A minibinder against a Pseudomonas TonB-dependent receptor

The target was a TonB-dependent receptor from Pseudomonas, a member of a family of outer-membrane transporters. The sequence used may represent only one domain.

Target sequence: MSDPPLKQVVSRTYEAGLRGHSTVNTDSTIDWKLSAFRTDNSDDIVSQPSSVAPGYGYYVNAGKTRRQGIDAYVQYRTSDWFAYTTLAYVDATYQSNLSLTSANNPEADANGNIAVARGEKIPGISPWQLKMGGDYKVTPALTLGADMIASSSQYYVGDDSNWNAKLAGYAVFNVHSEYQLSQTIKRFAKLDNALDRKYATYGTFAVVGDIPSLGLSNPQTVTPAAPRAMHAGFNVKF

The site lay along a long β-strand near the start of this chain, together with part of a neighbouring strand. An exposed strand edge offers backbone hydrogen bonds to a partner, while its side chains alternate between the two faces of the sheet.

Starting binder, 69 residues: GIKLKIEFWLRIRQTYQNPNGDKYEDDVVLAPTFETDDIESSEDLEKFLKKAFEKAEELMEKMEEIIEE

The predicted pose of the binder on its target:
């Protein structure tokens, strides 16, 4: 008995966009970009959680899917500072009805299957992503900067029917500094996750043991993201 | 005045992945650039953008012809 052949996967993307550069006043510039896209896949492959090995997954065929959205960027720059914002939106959906195995999903049927309808959101994807930041030359030798990365909520991987609570969105702030010690030596420091936000960027359903003293188990499992961290050092230029 | 350089682009990309793992793609990009030095009012900007969008629309039609099988 031979395995059935895998199908050729066809992906088609349409993209249109605008990109501009403006000089404002004497020494200020604006750079910006706005684009939209749509990608249609004929036989997409999506990730599913392992029923027995937390943190492991496997890929399954998901029929037709669509990803569409926008990307935007703006940067304003002067001789002493710049600031930027990026924004991305992705609407990722199933374009066919299917049944998927997701045995640890609380909404799965007795056989461990979930019904996925056309139009449901593909899990593991935050629709909105925002990044903003900038640098400022406080003195000729000292530059300070900050940035923020934010992500909207998303469905847990394995929640392709979109029936469970979502993994929360977050915003994380970073700061950094650079000091020019000499023409060839720069000192730098950065503080990642400056506000020590507790968050996760990935979540799925896994088998968890009962906690007898509490009487319940929660199959929704996350991979915690990095806590606040400080880094410092020197860059040397020849 | 305000100097403004705008690039429009239209891209159609089609990717094929065969069962044996081989992958190839067709990728067509048209990207005209428009520049002006004389934007002094919102009306000037609107006129400039309208002309640029009309040209981009023409290019989209040509791009569809290029990718037609």
């Amino acid at each position: 008995m031979s395995d059935p052949p895998l199908k050729q996967v066809v992906s088609r993307t349409y993209e249109a966009g605008l990109r501009g550069h403006s000089t404002v006043n004497t020494d200020s510039t604006i750079d910006w970009k706005l684009s939209a896209f749509r990608t249609d896949n004929s036989d997409d492959i999506v990730s599913q959680p392992s029923s027995v090995a937390p943190g492991y997954g496997y890929y399954v065929n998901a029929g037709k899917t669509r990803r569409q959205g926008i990307d935007a960027y703006v940067q304003y720059r002067t001789s002493d500072w710049f600031a930027y914002t990026t924004l991305a939106y992705v609407d990722a959906t199933y374009q066919s009805n299917l049944s998927l195995t997701s045995a640890n999903n609380p909404e799965a049927d007795a056989n461990g299957n979930i019904a996925v309808a056309r139009g449901e959101k593909i899990p593991g994807i935050s629709p909105w992503q925002l990044k903003m930041g900038g640098d400022y030359k406080v003195t000729p030798a000292l530059t300070l900067g900050a940035d923020m990365i934010a992500s909207s909520s998303q469905y847990y991987v394995g929640d392709d029917s979109n029936w469970n609570a979502k993994l929360a969105g977050y915003a994380v702030f970073n700061v950094h500094s650079e000091y020019q010690l000499s023409q060839t030596i720069k000192r730098f420091a950065k503080l990642d996750n400056a506000l020590d936000r507790k968050y996760a960027t990935y979540g799925t359903f896994a088998v968890v043991g009962d906690i007898p003293s509490l009487g319940l188990s929660n199959p929704q499992t996350v991979t915690p993201a990095a806590p606040r961290a400080m880094h410092a050092g020197f860059n040397v230029k020849f | 005045g305000i100097k403004l350089k705008i690039e429009f682009w239209l891209r159609i990309r089609q990717t094929y992945q065969n069962p044996n793992g081989d992958k190839y793609e067709d990728d067509v990009v048209l990207a005209p650039t428009f520049e002006t030095d004389d934007i002094e009012s919102s009306e000037d900007l609107e006129k400039f953008l309208k002309k640029a969008f009309e040209k981009a629309e023409e290019l989209m039609e040509k791009m569809e012809e290029i990718i037609e099988e």

The binder's first strand ran antiparallel to the target's, from binder K3 opposite target T23 to binder Q17 opposite target V9. Each design added mutations to the best sequence so far, called the parent. All structures and binding changes described here were computational predictions, not experimental observations.

The first design carried E7D, Q17E and E68P. Binder E7 had formed a backbone hydrogen bond and a salt bridge with target R19, Q17 had paired with target V9, and E68, in the helix, had no consistent partner. Binding was expected to be about the same, and the parent was kept. The shorter D7 still reached R19, E17 preserved the pairing, and the P68 backbone hydrogen-bonded to target R12.

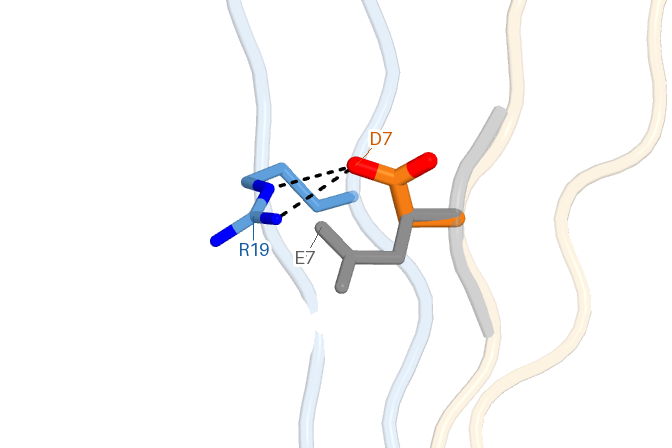
E7D beside target R19, with the old side chain in gray, the new one in orange and the target in blue. The close-ups each come from a single predicted structure, whose polar contacts are dashed; a bond that most other predictions lack is treated as absent in the text.

Q17L and Y24T replaced the glutamine paired with target V9 and a second-strand tyrosine that grazed target Q8. This design was expected to be neither a stronger nor a weaker binder. L17 retained the backbone bond, which requires no particular side chain, and T24 lost a contact that had probably contributed little.

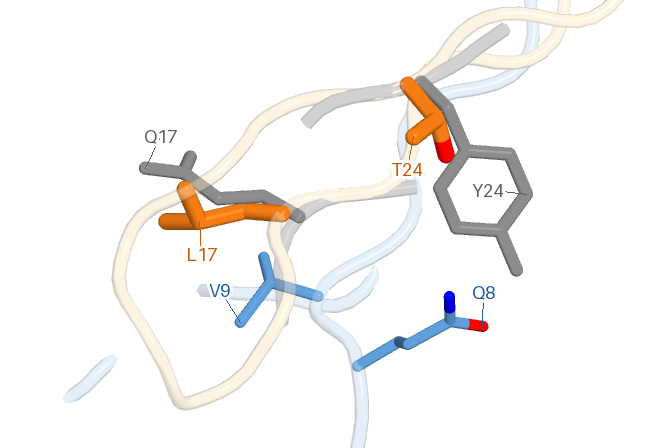
Q17L and Y24T with target Q8 and V9.

K3T, F8I and W9K came next. Binder K3 had paired with target T23, F8 had rested against target L18, and W9 had spread across target E15, G17, L18, R19, K33 and S35. The prediction was for a comparable binder, so the parent stayed. I8 still met L18, but T3 lost its pairing and K9 kept only the backbone bond to G17. New contacts from binder E7, R11 and E64 to target R19, E15 and Y14, respectively, may have compensated.

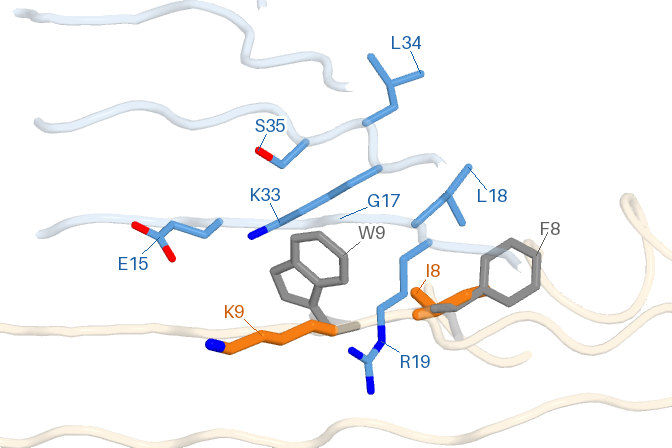
W9K and F8I among target E15, G17, L18, R19, K33 and S35.

L10Q and Q17H altered a leucine lying against target A16 and, again, the partner of target V9. Expected binding hardly moved, and neither mutation was retained. Q10 only brushed target E15 and A16, while H17 kept its backbone bond and reached target P5. A small loss and a small gain may have cancelled.

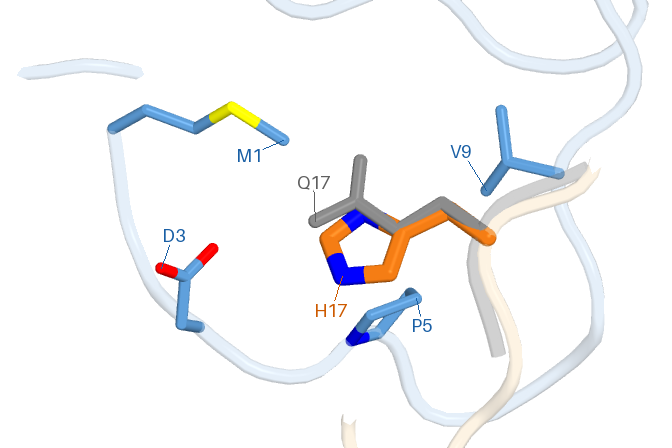
Q17H near target M1, D3, P5 and V9.

K5T, E7D and F8D changed the residues that had paired with target H21, bridged to target R19 and covered target L18. The result was expected to be a weaker binder and was set aside. It could not be placed reliably on the target, so its contacts were unknown. F8D was a plausible cause, since a carboxylate is costly to bury against leucine, but it was not tested alone.

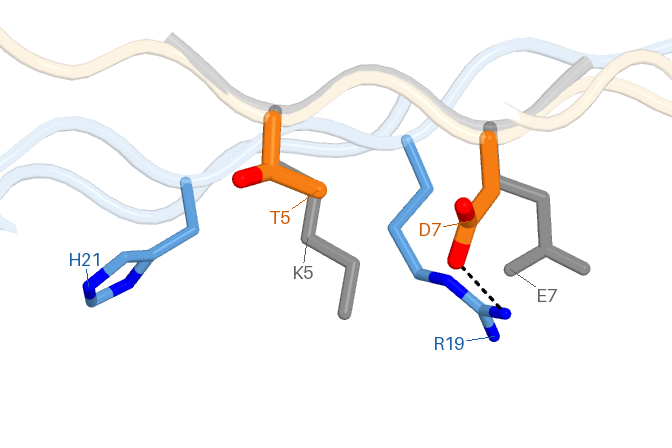
E7D and K5T with target R19 and H21.

W9F, L10F and Q14R replaced the broadly contacting tryptophan, the leucine against target A16, and a glutamine that touched target V10 and hydrogen-bonded to target R12. A binder of similar strength was expected, and the parent stood. F9 kept much of the tryptophan's footprint, though not target L18 or R19, and F10 still met A16. R14 lay against target R12, where the like charges were apparently tolerated or offset.

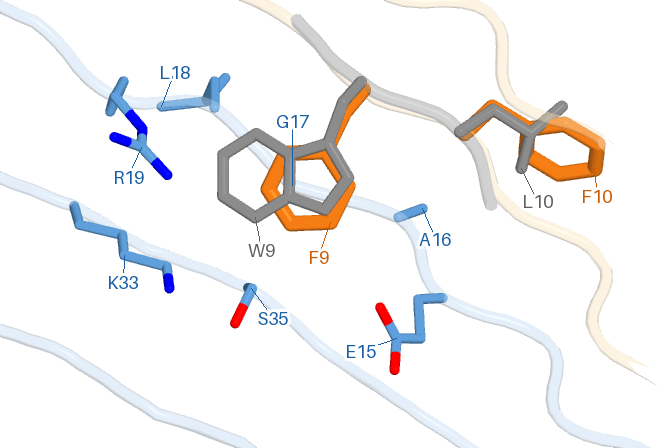
W9F and L10F with target E15 through R19, K33 and S35.

I12R, R13H and T15I fell along the binder's first strand, where I12 had leaned on target Y14, and R13 and T15 had paired with target T13 and S11. This design was expected to be a stronger binder and became the parent. The new residues kept the same partners, and binder Q14 lost its contact with target V10, so the contacts did not explain the gain. Isoleucine's preference for strands may have helped, but no mutation could be credited separately.

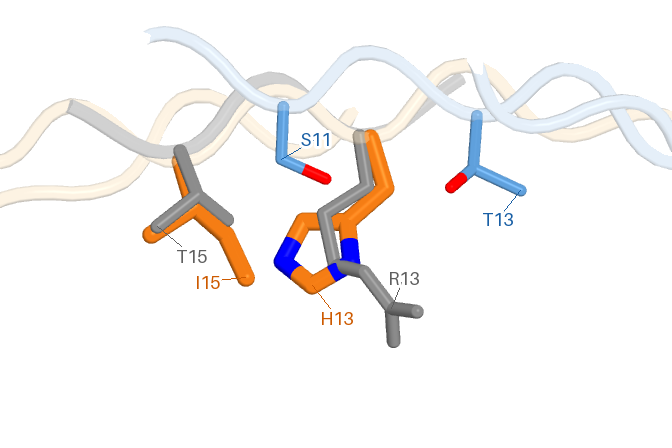
T15I and R13H opposite target S11 and T13.

On this parent, E7D, Q17E and I67E changed the partners of target R19 and V9 and a helix residue lying against target Y14. Predicted binding stayed level, and the mutations were dropped. D7 held the salt bridge, the backbone bond of E17 shifted to target Q8, and E67 added a hydrogen bond to Y14. Binder L10 lost contact with target A16, perhaps offsetting that addition.

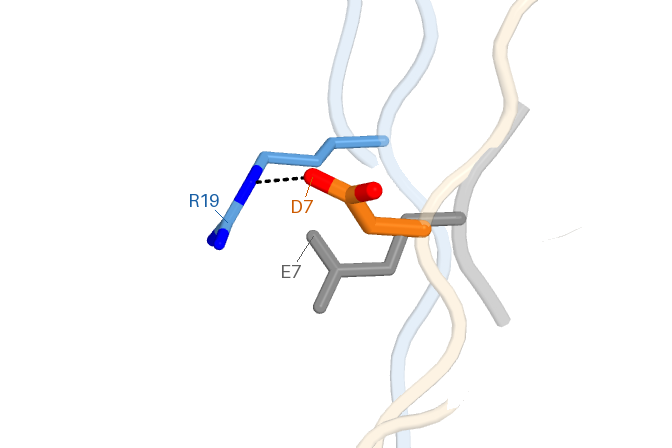
E7D next to target R19.

The next design combined L4S, I6V and A52V. Binder L4 had only skimmed target H21 and S22, I6 had lightly touched target L18, R19, G20 and W32, and A52, in the helix, had made no lasting contact. A stronger binder was expected, and all three mutations were carried forward. S4 hydrogen-bonded to target S22, V6 settled against W32, V52 just reached L18, and binder G1 paired with target N25. Smaller strand side chains probably let this end lie closer and extend the sheet, outweighing a new proximity between binder R12 and target R12.

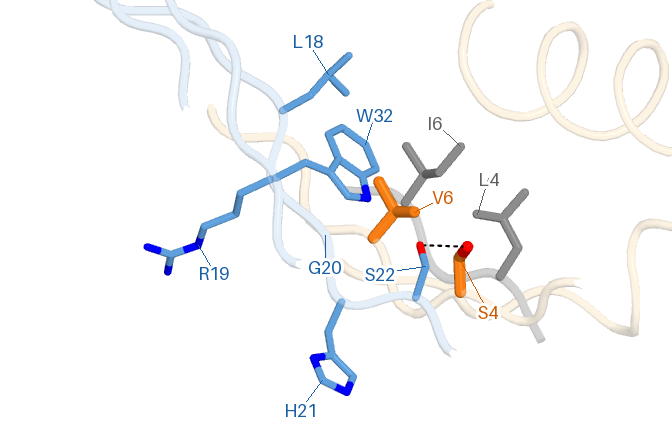
I6V and L4S with target L18 through S22 and W32.

E7D and I67E were then made as a pair, at the glutamate bridging to target R19 and the isoleucine that now only grazed target Y14. The design was expected to be a weaker binder than its parent, which was kept. Yet D7 retained its contacts, E67 hydrogen-bonded to Y14, and binder R12 moved away from target R12. Nothing in these contacts accounted for the loss.

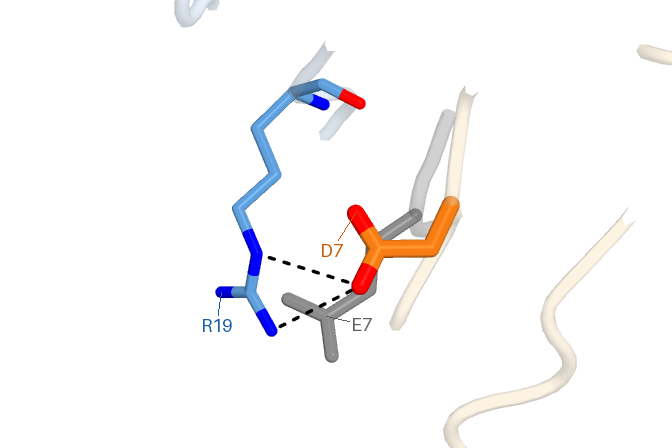
E7D and target R19.

S4N and K5R enlarged the serine fitted against target S22 and the lysine paired with target H21. Together they gave what was expected to be a weaker binder, and both were discarded. N4 kept a hydrogen bond but lost the close fit, R5 lost the backbone bond, and binder G1 no longer paired with target N25. This end of the shared sheet appeared to have frayed.

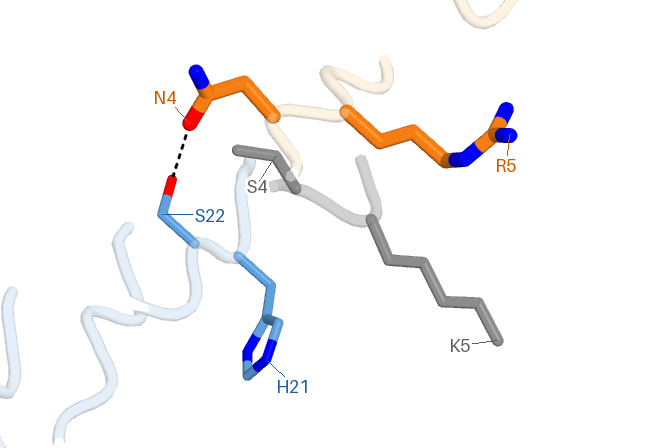
S4N and K5R opposite target H21 and S22.

I15V and V52A trimmed a strand residue lying along target V10 and S11 and the helix residue just within reach of target L18. The expectation was a weaker binder, leaving the parent in place. V15 preserved the isoleucine's contacts, whereas A52 no longer reached the target. This suggested that nonpolar bulk at position 52 was useful, although the smaller side chain at 15 could also have mattered.

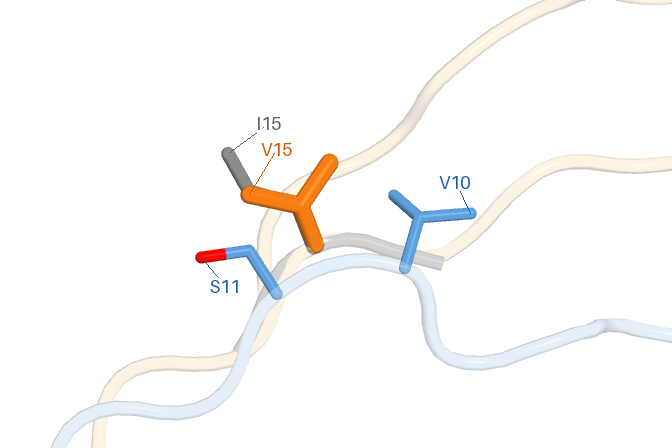
I15V alongside target V10 and S11.

K3L, S4N and R11L followed. Binder K3 had paired with target T23, S4 had hydrogen-bonded to target S22, and R11 had made both a backbone bond and a salt bridge with target E15. This design was expected to be a far weaker binder and was not kept. No dependable bound arrangement emerged. Loss of the salt bridge may have compounded a poor fit of N4, which had already appeared in a design predicted to be weaker.

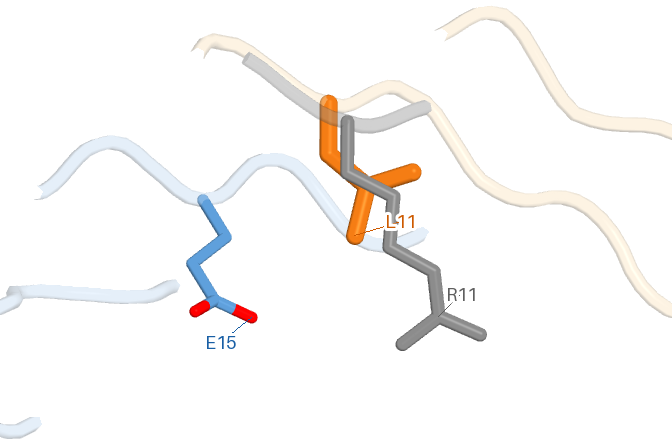
R11L beside target E15.

F8L and I67E replaced the ring resting on target L18 and the isoleucine at the edge of target Y14. Expected to be a stronger binder, this design became the parent. L8 maintained the nonpolar contact, and E67 lay against Y14 and hydrogen-bonded to it. Binder R12 moved clear of target R12, while binder W9 lost a hydrogen bond to target E15. Glutamate suits a tyrosine hydroxyl, but I67E had brought no gain alongside E7D, so either F8L helped here or E7D had masked a benefit.

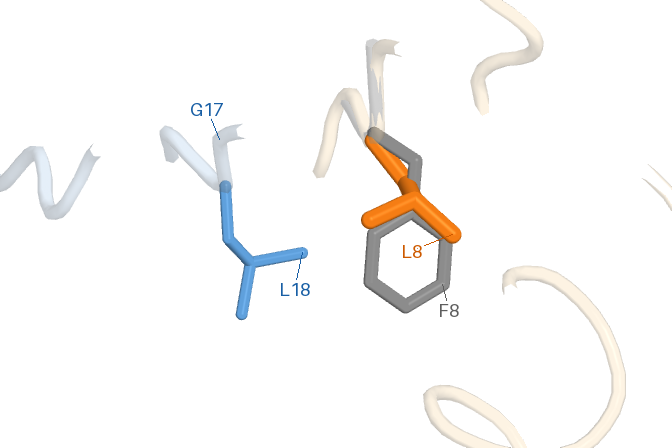
F8L with target G17 and L18.

P19E, I39M and A56M changed a loop proline touching target L6 and two residues, in a loop and the helix, with no regular target contact. The outcome was expected to be a stronger binder, and all three were adopted. E19 still touched L6, and M39 remained off the interface. M56 reached target A16, as did binder L10, although L8 lost contact with target L18. The long methionine plausibly filled space above the small alanine, but its effect was not isolated.

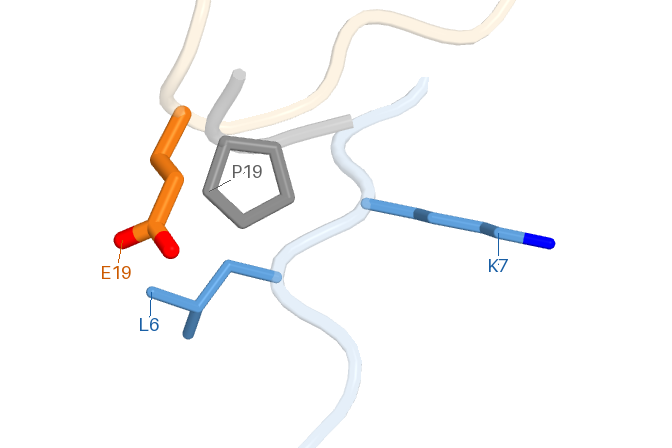
P19E near target L6 and K7.

K3W and E7D altered the residues paired with target T23 and R19. A weaker binder was predicted, and the parent was retained. Both backbone bonds and the salt bridge survived, and binder L8 regained target L18, so the contacts left the decline unexplained. E7D had appeared only in level or poorer designs, though never alone.

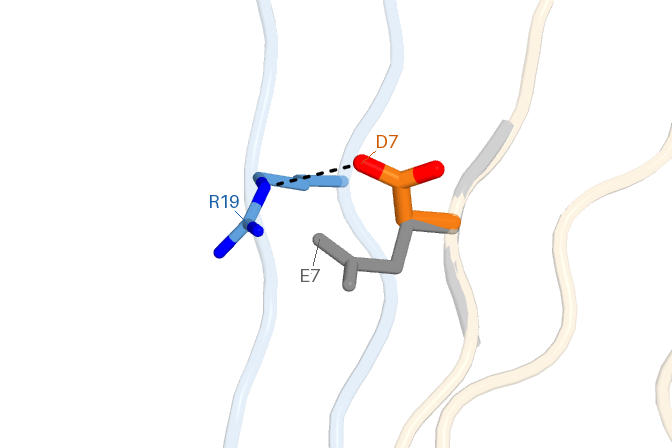
E7D facing target R19.

R12A and Y16H shortened the binder arginine lying against target Y14 and replaced the tyrosine that covered target K7 and V9. This design was expected to be a much weaker binder and was rejected. A12 still touched Y14, but H16 kept only K7. Farther away, binder S4 and M56 lost their close fit with target S22 and A16, although L8 regained target L18. The larger side chains may have helped seat the whole strand.

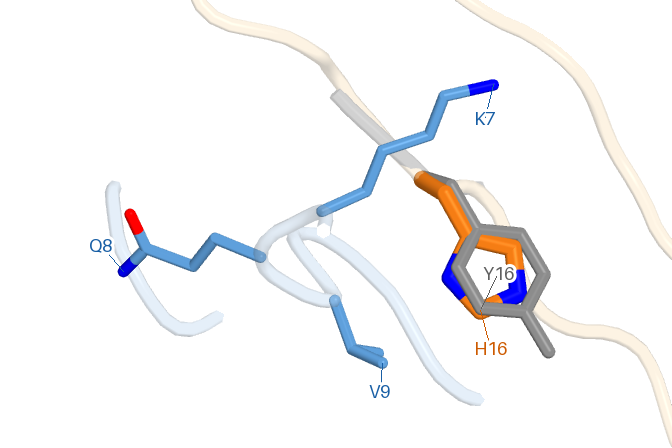
Y16H with target K7, Q8 and V9.

The best design overall was therefore the parent that followed P19E, I39M and A56M. It also carried L4S, I6V, F8L, I12R, R13H, T15I, A52V and I67E. Its interface was modelled with confidence, and it was expected to be a far stronger binder than the starting design.

Final binder: GIKSKVELWLRRHQIYQNENGDKYEDDVVLAPTFETDDMESSEDLEKFLKKVFEKMEELMEKMEEIEEE

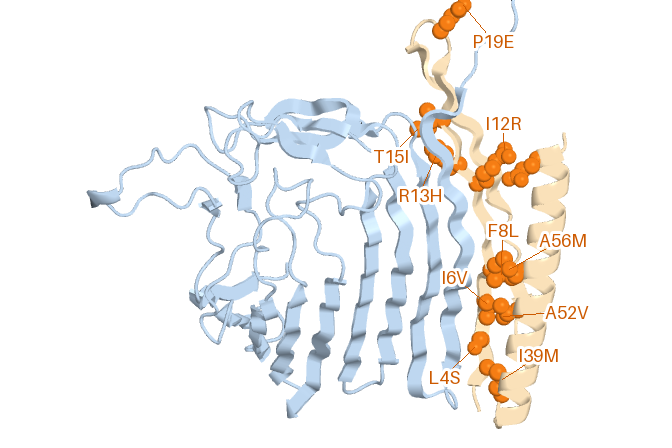
The final complex, with the target in pale blue, the binder in pale orange and side chains that differ from the start as orange spheres.

For this target, the predictions favored a long edge strand, paired through the backbone at odd binder positions from 1 to 17 with the stretch from target N25 to Q8. Near its start they favored small side chains, serine at 4 for target S22 and valine at 6 for target W32. The best design set E7 and R11 opposite the complementary charges of target R19 and E15, kept position 8 nonpolar, and placed large side chains at 12, 15 and 16 against target Y14, V10 and V9. Its helix supplied nonpolar V52 and M56 for target L18 and A16, and E67 as a hydrogen-bond partner for target Y14. Binder positions 9, 10 and 17 tolerated varied chemistry.

The predictions disfavored designs with asparagine at 4, aspartate at 8 or leucine at 11, and those with smaller residues at 12 and 16 or at 15 and 52. Aspartate at 7 showed no advantage. Because every mutation was made alongside others, these preferences applied more firmly to the combinations than to any single residue.